User: The target is small ribosomal subunit protein bS20 from Chlamydiota, and the binder is a nanobody.

Target sequence: MISPSNKTLTQKIFMTEEKKKNKRPTAQKRDIRNEKRRVINKSFKSEVRTTMRTFEGAWKNQDKEKTEEILKMVYRMVDKCVKRGIYKPNKAARIKATAYAQCAALAS

Starting nanobody, numbered sequentially along the chain: QVQLQESGGGLVQAGGSLRLSCAVSGITFRKYFLYWYRQAPGKQRELVAIINFFGRATYADSAKGRFTISRDNTKNTVYLQMDNLKPEDTAVYYCNAFNGYNSYWGQGTQVTVSS

Predicted complex (target, then binder):
């Protein structure tokens, strides 16, 4: 027959071990790494979307200077999207070609 | 109401440094690209630097390597650190906020670089 004090100590040890058993250190490190990657990619996709919107706004306003400078950002960001696996190279090429053509039309 | 207020201009000797600030109110600051422009007397206004809301910057050739644009979204403020200043940097410096639809300008701050 286990005494009450012996049972209490045994329960405390088992509950501590059970809590840690739910998430091992290796699995916890992987979960943290996955969450950081997800947040970075979501933030990067949002940056691309906002940059494209701002580019198109400058283009619609016939603001050549802003459009040309934002085009540099578009190129840099679209290339990063390919590097991070967010875009395939063909998609990146189409976005660049369309943006370049829009910007070139302002020169007339 | 939207307000952009530049500050930090003044007189500085060639080779010196200045830090310009532009405090912004009346907009959702983090959703705007921020710009510094300058205009010397008798010249066209020219773009100096752009920073998007993620902190990525683009610079005009005249500013590259000497100027640094930055932003603080908690203070709704954009900065221009200007180093190794030259007499040709003398101009009124303006900040501008643009989100693709709306464009807002400050009143400008004078920067004068003596030889």

All structures and binding outcomes discussed here are computed by models; none has been measured.

Trial 1 is G100→K, in CDR3 of the nanobody. What does G100 do, and how does the mutation fare?

Reply: G100 makes only slight contact with the target's R53, T54 and G57. The mutation is predicted to be deleterious, so the starting design remains the incumbent. No dependable placement is predicted for K100, so its new contacts can't be described. One possible reason is size: lysine puts a long side chain where glycine has none.

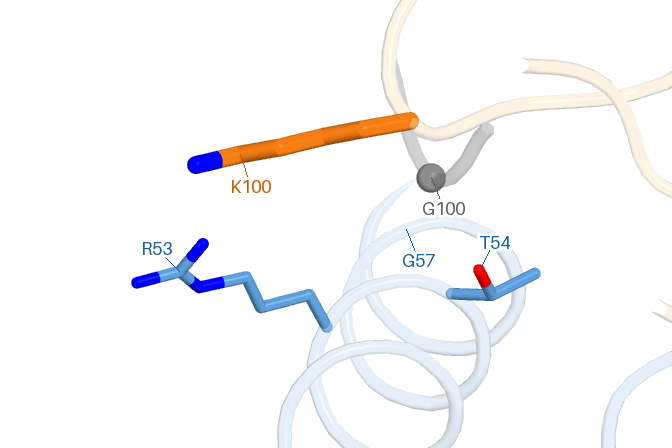
G100→K beside target residues R53, T54 and G57, with the old side chain in gray, the new one in orange and the target in blue. Dashes in these pictures mark polar contacts in a single prediction; some don't hold up in repeat predictions, and the text doesn't count them.

User: Trial 2 is N96→D, also in CDR3. What is at stake there?

Reply: The binder's N96 hydrogen-bonds to K66 of the target. An aspartate would bring a negative charge towards that positive lysine, which sounds attractive on paper. Even so, the modelled interface deteriorates, and N96 stays. D96 has no reliable modelled position, and the contacts don't explain why the added charge fails to help.

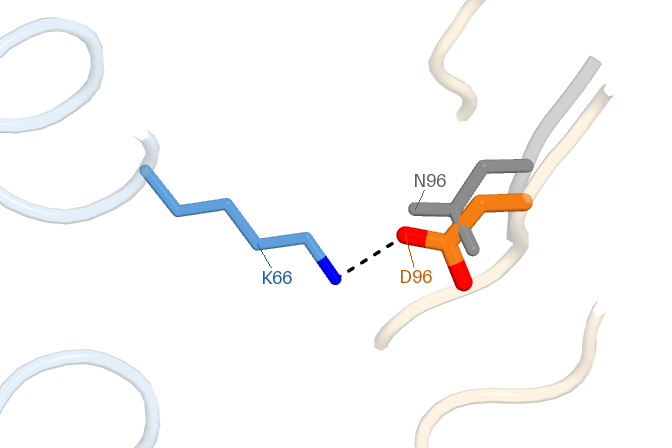
N96→D near target residue K66.

User: Trial 3 returns to the CDR3 glycine with the opposite charge: G100→E. Does that change the picture?

Reply: The glycine's neighbours are the same, with light contact to the target's R53, T54 and G57. Glutamate could in principle suit R53. The prediction is again deleterious, and the incumbent is unchanged. E100 isn't placed with confidence either. Since a positive and a negative side chain both do worse, charge alone is a poor explanation; the loss of a small, flexible glycine would fit both results.

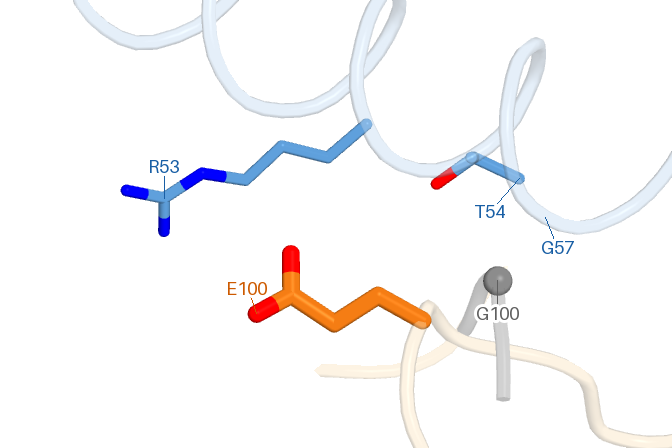
G100→E beside target residues R53, T54 and G57.

User: Trial 4 moves to CDR2, with I50→Q. What does I50 touch?

Reply: I50 rests against E69 and M73 on the target. The mutation is predicted to be beneficial, and I50→Q is carried forward in a new incumbent. Q50 keeps both neighbours and adds a hydrogen bond from its side chain to the backbone of E69. Nearby, the binder's T58 gains a hydrogen bond to E69 and contact with M73. The likely reason is polarity: glutamine can form a hydrogen bond that isoleucine's side chain can't.

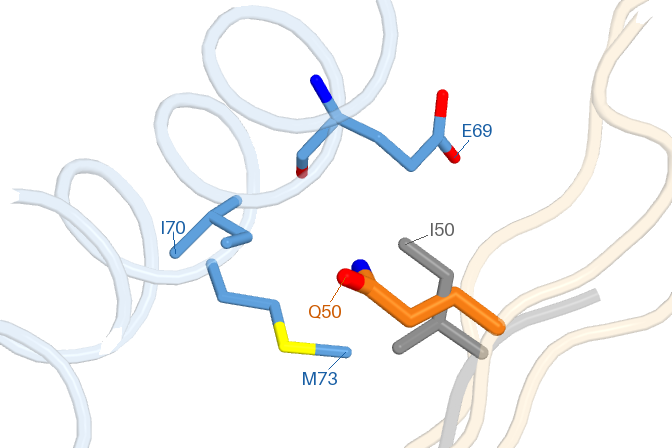
I50→Q near target residues E69, I70 and M73.

User: Trial 5 is R56→F, again in CDR2. What would be given up?

Reply: R56 forms a salt bridge with the target's E47, but it also sits close to K80, which carries the same positive charge. Here the modelled interface improves by a large margin, and F56 joins Q50 in the incumbent. F56 lies against M73, M77 and the side chain of K80. Elsewhere, F54 gains contact with S43 and F44, while F53 loses T50. A plausible reading is that a large hydrophobic ring suits the methionines, and that removing the arginine also ends its repulsion with K80.

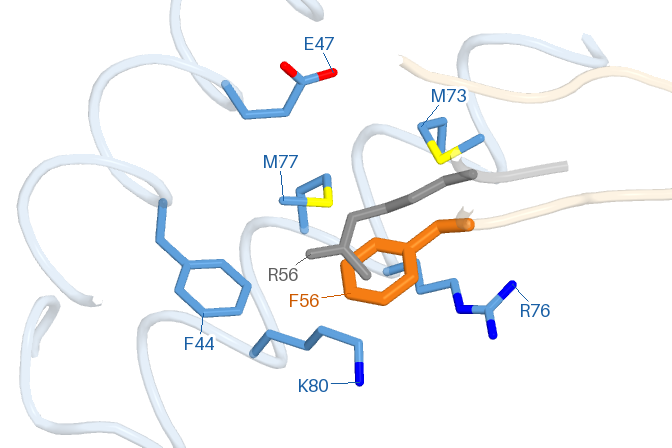
R56→F among target residues F44, E47, M73, R76, M77 and K80.

User: Trial 6 is F98→S, in CDR3. What does that phenylalanine contribute?

Reply: F98 fills a patch of the target made by T54, G57, A58 and K66. Replacing it is predicted to be strongly deleterious, so F98 stays. The model gives no trustworthy position for S98. Serine is small and polar, and probably can't replace the broad hydrophobic contact of the ring.

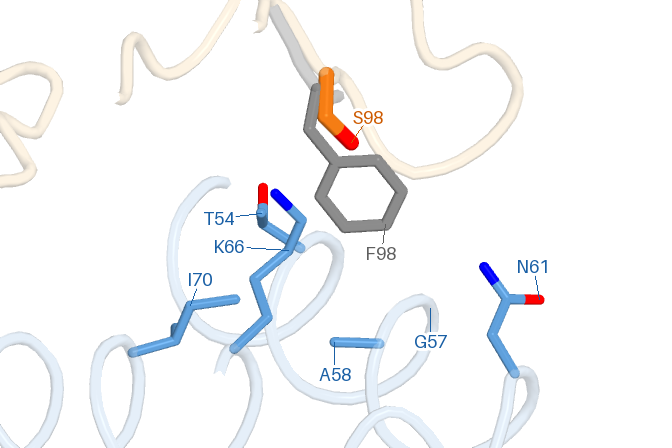
F98→S, with the variant laid onto the incumbent's pose, near target residues T54, G57, A58, N61, K66 and I70.

User: Trial 7 is T58→E, in CDR2. What is T58 doing in the incumbent?

Reply: It hydrogen-bonds to the target's E69 and lies along K72. With glutamate there, the prediction is heavily deleterious, and the incumbent stands. E58 has no confident placement, so its actual surroundings are unknown. Repulsion is a reasonable suspicion, because the mutation sets a negative charge near the negative E69, though K72 might have been expected to offset some of it.

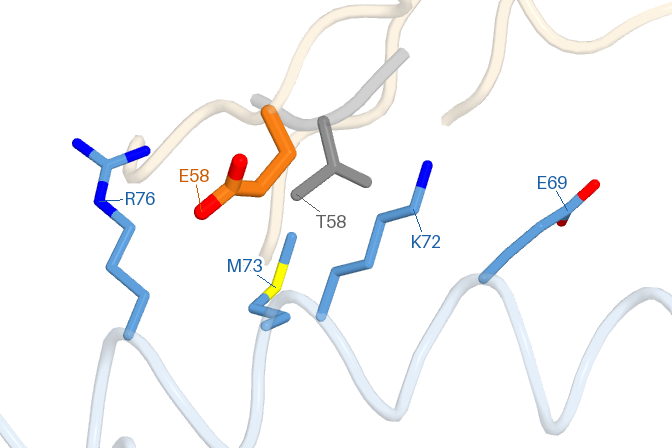
T58→E near target residues E69, K72, M73 and R76.

User: Trial 8 is A57→M, next door in CDR2. What does A57 contribute?

Reply: Its backbone hydrogen-bonds to the target's R76. The modelled interface deteriorates sharply, and the alanine is kept. M57 retains that backbone bond, so the damage shows up elsewhere: the binder's Q50 loses its hydrogen bond to E69, along with its packing against E69 and I70. F33 picks up I70 in exchange. The bulk of methionine may be disturbing how the neighbouring residues settle.

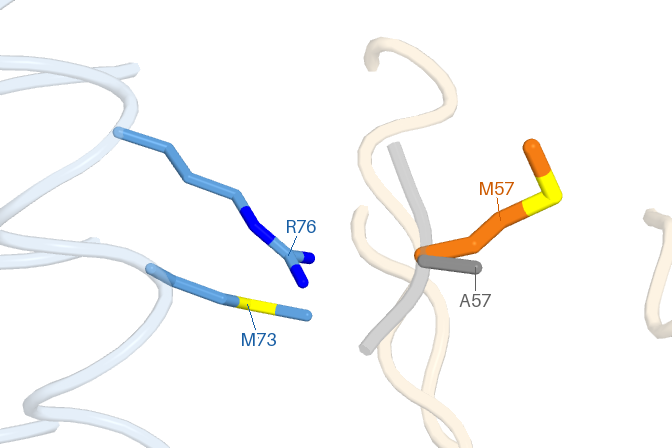
A57→M near target residues M73 and R76.

User: Trial 9 makes two mutations together, A57→T and T58→E. What do the pair hold at present?

Reply: A57 offers its backbone hydrogen bond to the target's R76, and T58 has its hydrogen bond to E69 and its contact with K72. The pair is predicted to be strongly deleterious, and neither mutation is adopted. Neither new residue is placed reliably. T58→E alone already does badly in trial 7, which may account for the result; the effect of A57→T can't be separated.

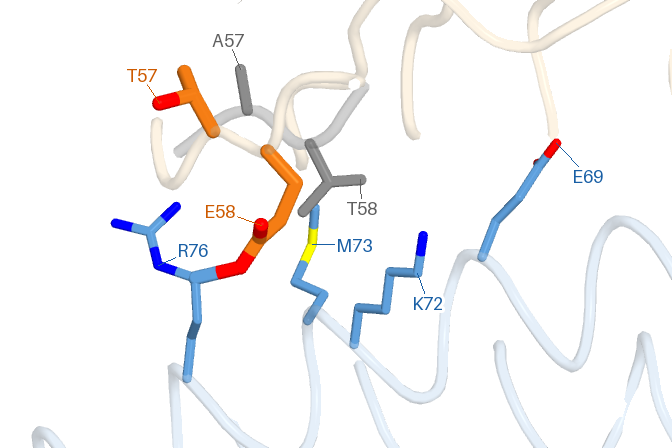
A57→T and T58→E near target residues E69, K72, M73 and R76.

User: Trial 10 is another pair, F33→K in CDR1 and F54→Y in CDR2. Where do those phenylalanines sit?

Reply: F33 lies against T51, T54 and M73 of the target, and F54 against S43, F44, E47 and M77. The outcome is strongly deleterious by prediction, and both phenylalanines remain. No confident position emerges for K33 or Y54. A charged lysine in place of F33 looks a poor match for M73, but the two mutations were made together, so the blame can't be assigned.

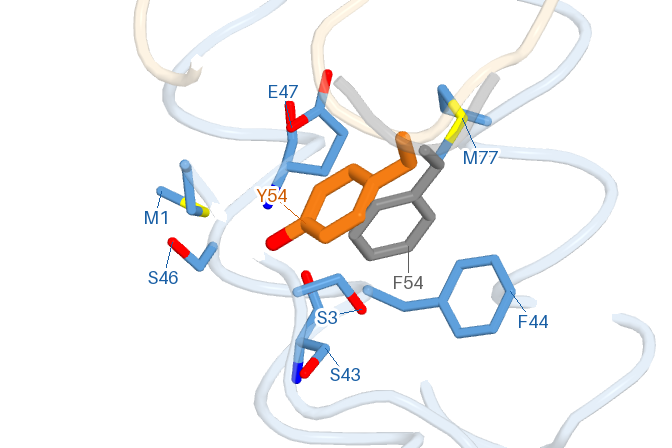
F54→Y from the pair, with the variant laid onto the incumbent's pose, near target residues M1, S3, S43, F44, S46, E47 and M77.

User: Trial 11 pairs F29→H with R30→S, both in CDR1. Do those residues touch bS20 at all?

Reply: Neither has a steady contact with it. Still, the pair is predicted to be deleterious, and the incumbent is retained. H29 and S30 make no steady contact either, but the whole pose shifts. The binder's F54 loses S43, F44 and M77, while K31 reaches T50, F33 reaches I70 and N52 hydrogen-bonds to T51. The effect therefore appears indirect, and the contacts don't show which mutation causes it.

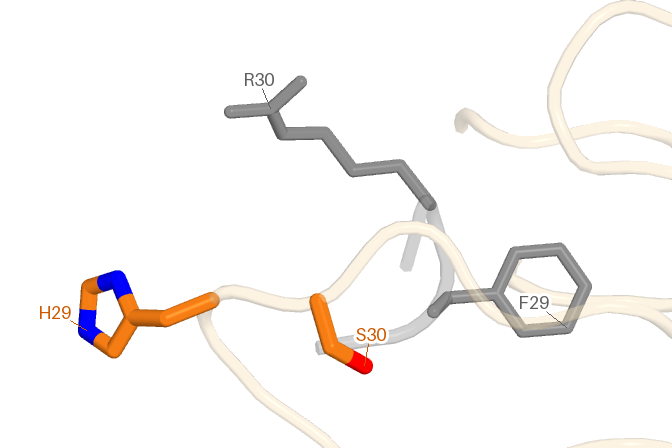
F29→H and R30→S, with the old binder laid onto the new pose; no target residue is close enough to be drawn.

User: Trial 12 is F54→I, in CDR2. Is an aromatic ring needed there?

Reply: F54 touches the target's S43, F44, E47 and M77. Swapping it for isoleucine is predicted to be neutral, and the incumbent keeps F54. I54 holds on to F44, E47 and M77 and gives up only S43. Both side chains are hydrophobic, which probably matters more here than the ring itself.

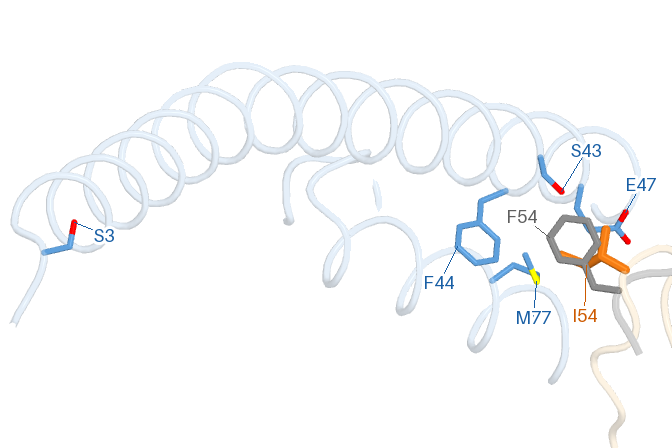
F54→I near target residues S3, S43, F44, E47 and M77.

User: Trial 13 is Y35→F, in CDR1, which removes just a hydroxyl. What does Y35 touch?

Reply: Its contact is with K66 of the target. The model sees no real difference, so this mutation is neutral and isn't carried forward. F35 still lies against K66 and also meets I70, while T58 regains contact with M73. The hydroxyl seems dispensable, since the aromatic ring keeps the contact without it.

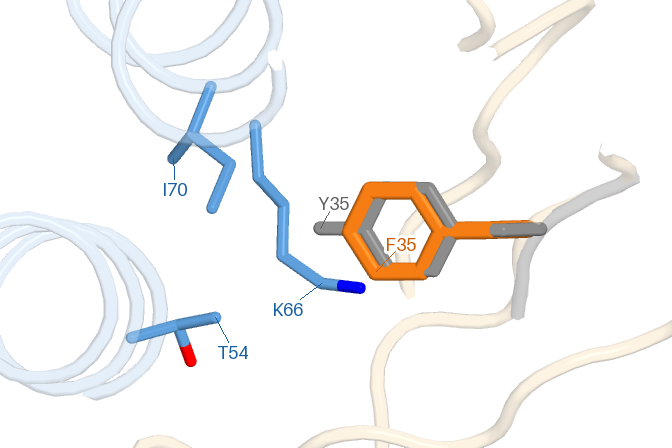
Y35→F near target residues T54, K66 and I70.

User: Trial 14 changes two neighbours in CDR2, F53→G and F54→M. What are they doing beforehand?

Reply: F53 makes only marginal contact with the target's E47, whereas F54 is well engaged with S43, F44, E47 and M77. The modelled interface improves, and both mutations enter the incumbent. G53 now makes a backbone hydrogen bond to E47. M54 keeps S43, F44 and E47 but not M77, and T58 gains M73. Losing a little-used ring at 53 may cost little, while methionine remains hydrophobic at 54. The gain belongs to the pair, as neither was tested alone.

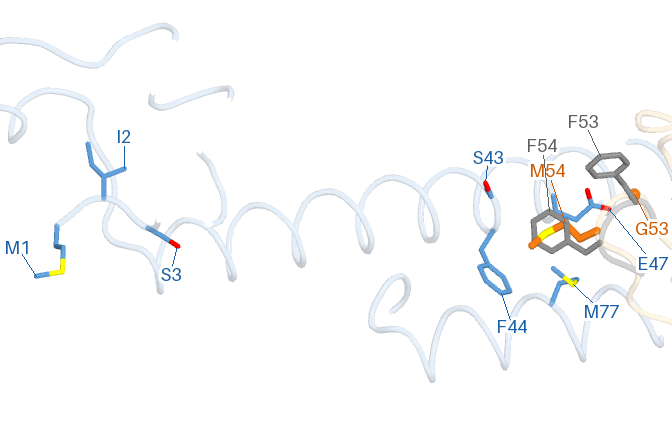
F53→G and F54→M near target residues M1, I2, S3, S43, F44, E47 and M77.

User: Trial 15 is Y101→T, in CDR3. What would be lost?

Reply: Y101 rests on R53 of the target. Removing the ring is predicted to be neutral, and Y101 stays in the incumbent. T101 has no steady contact with bS20, so the model appears to give the tyrosine's contact with R53 little weight.

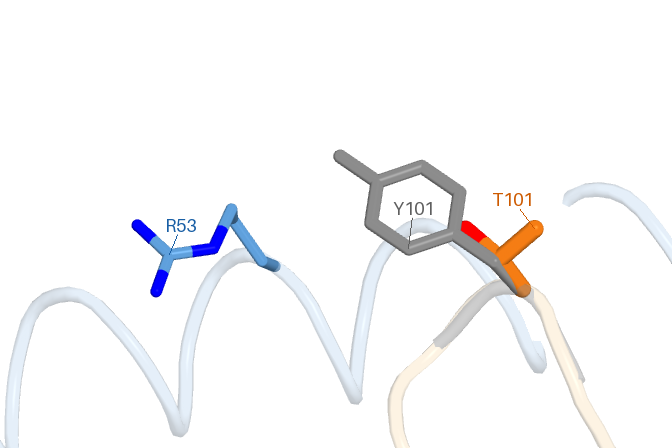
Y101→T near target residue R53.

User: Trial 16 is F98→W, a larger aromatic in CDR3. Could it use the same patch?

Reply: F98 covers T54, G57, A58 and K66 on the target, and W98 touches those same four residues. Yet the mutation is predicted to be strongly deleterious, and F98 is retained. The changes lie around it: the binder's Y37 loses its hydrogen bond to K66, L47 loses its backbone hydrogen bond to E65, and Q50 loses I70. F33 gains I70, and N52 gains a hydrogen bond to T51. Tryptophan may simply be too large to leave the surrounding contacts in place.

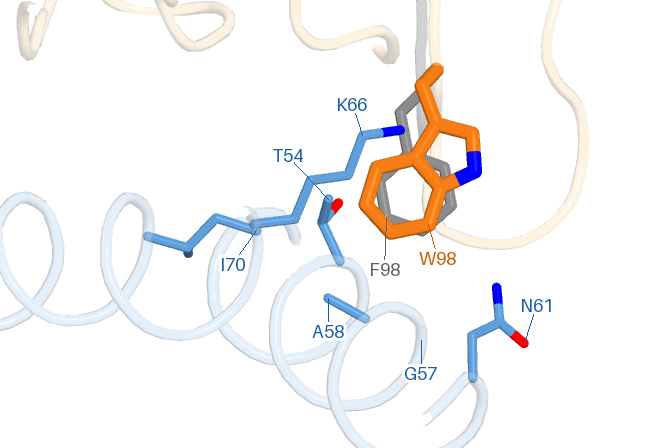
F98→W near target residues T54, G57, A58, N61, K66 and I70.

User: Trial 17 is M54→L, at one of the CDR2 positions changed in trial 14. How does leucine compare?

Reply: M54 touches S43, F44 and E47 of the target. Leucine makes the same three contacts, and the prediction is neutral, so M54 remains. The two side chains are both hydrophobic and similar in size, which fits the lack of any clear difference.

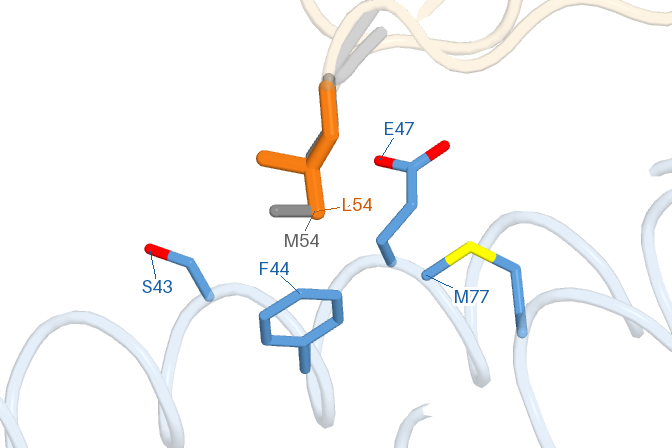
M54→L near target residues S43, F44, E47 and M77.

User: Trial 18 is Y35→V, in CDR1. Can a smaller hydrophobic residue do the tyrosine's job?

Reply: Y35 lies against the target's K66. With valine, the modelled interface deteriorates, and the incumbent holds. V35 has no steady contact with the target. L47 takes up K66, but Q50 loses its hydrogen bond to E69 and its packing against E69 and I70. Valine is probably too small to reach what the aromatic ring covers, a view consistent with phenylalanine being tolerated in trial 13.

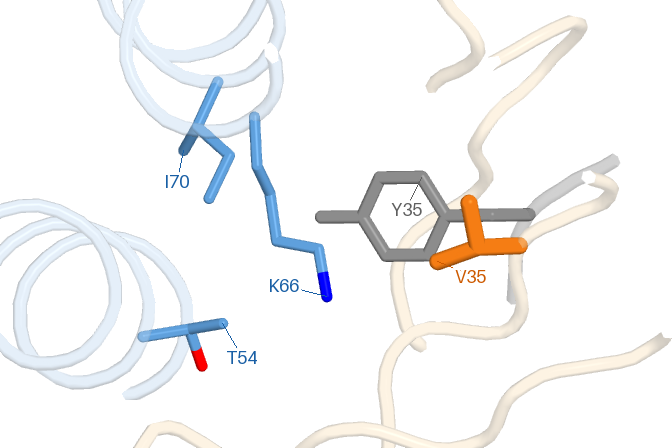
Y35→V near target residues T54, K66 and I70.

User: Trial 19 is Y59→H, in CDR2. What does Y59 provide?

Reply: Its backbone hydrogen-bonds to E69 and K72 of the target. The mutation is predicted to be neutral, and Y59 is kept. H59 makes the same backbone bonds, though T58 loses M73. As the contact comes from the backbone, the change of side chain plausibly matters little.

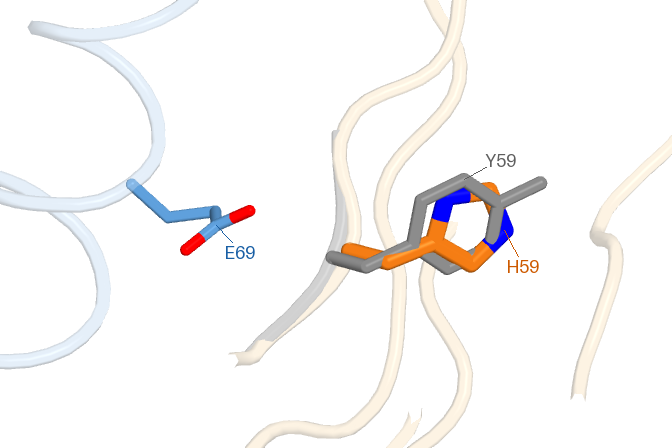
Y59→H near target residue E69.

User: Which design is best overall, and what does this target want from a binder?

Reply: The best is the incumbent from trial 14, with I50→Q, F53→G, F54→M and R56→F. It is predicted to be far better than the starting design.

Final nanobody: QVQLQESGGGLVQAGGSLRLSCAVSGITFRKYFLYWYRQAPGKQRELVAQINGMGFATYADSAKGRFTISRDNTKNTVYLQMDNLKPEDTAVYYCNAFNGYNSYWGQGTQVTVSS

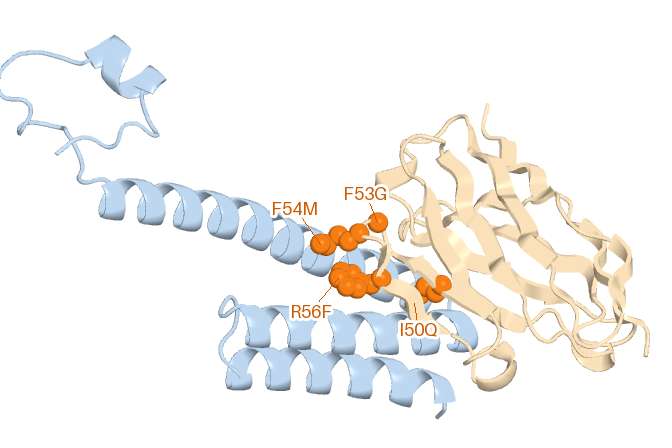
The whole final complex, with the target in pale blue, the binder in pale orange and the side chains that differ from the start as orange spheres.

The predictions favor a CDR2 that combines hydrophobic and polar contacts. Position 56 does best with phenylalanine, against M73, M77 and K80 of the target, rather than a positive arginine near K80. Position 54 wants a hydrophobic side chain near F44 and E47; phenylalanine and isoleucine score alike, as do methionine and leucine. Glycine at 53 is favored only in combination with M54. Position 50 gains from glutamine, which reaches the backbone of E69.

In CDR3, F98 looks finely matched to its patch: serine and tryptophan both fail badly. N96 is better left as asparagine, and G100 as glycine. In CDR1, position 35 needs an aromatic ring, with or without the hydroxyl. F33 makes central contacts, but its only replacement was tested as part of a pair, so its own needs remain unsettled.

The things to avoid are a glutamate at 58, near E69, and a bulky methionine at 57. Changes at 29 and 30 also carry risk despite lying away from the target, though only the pair was tried. Positions 59 and 101 look more forgiving, each on the evidence of one substitution.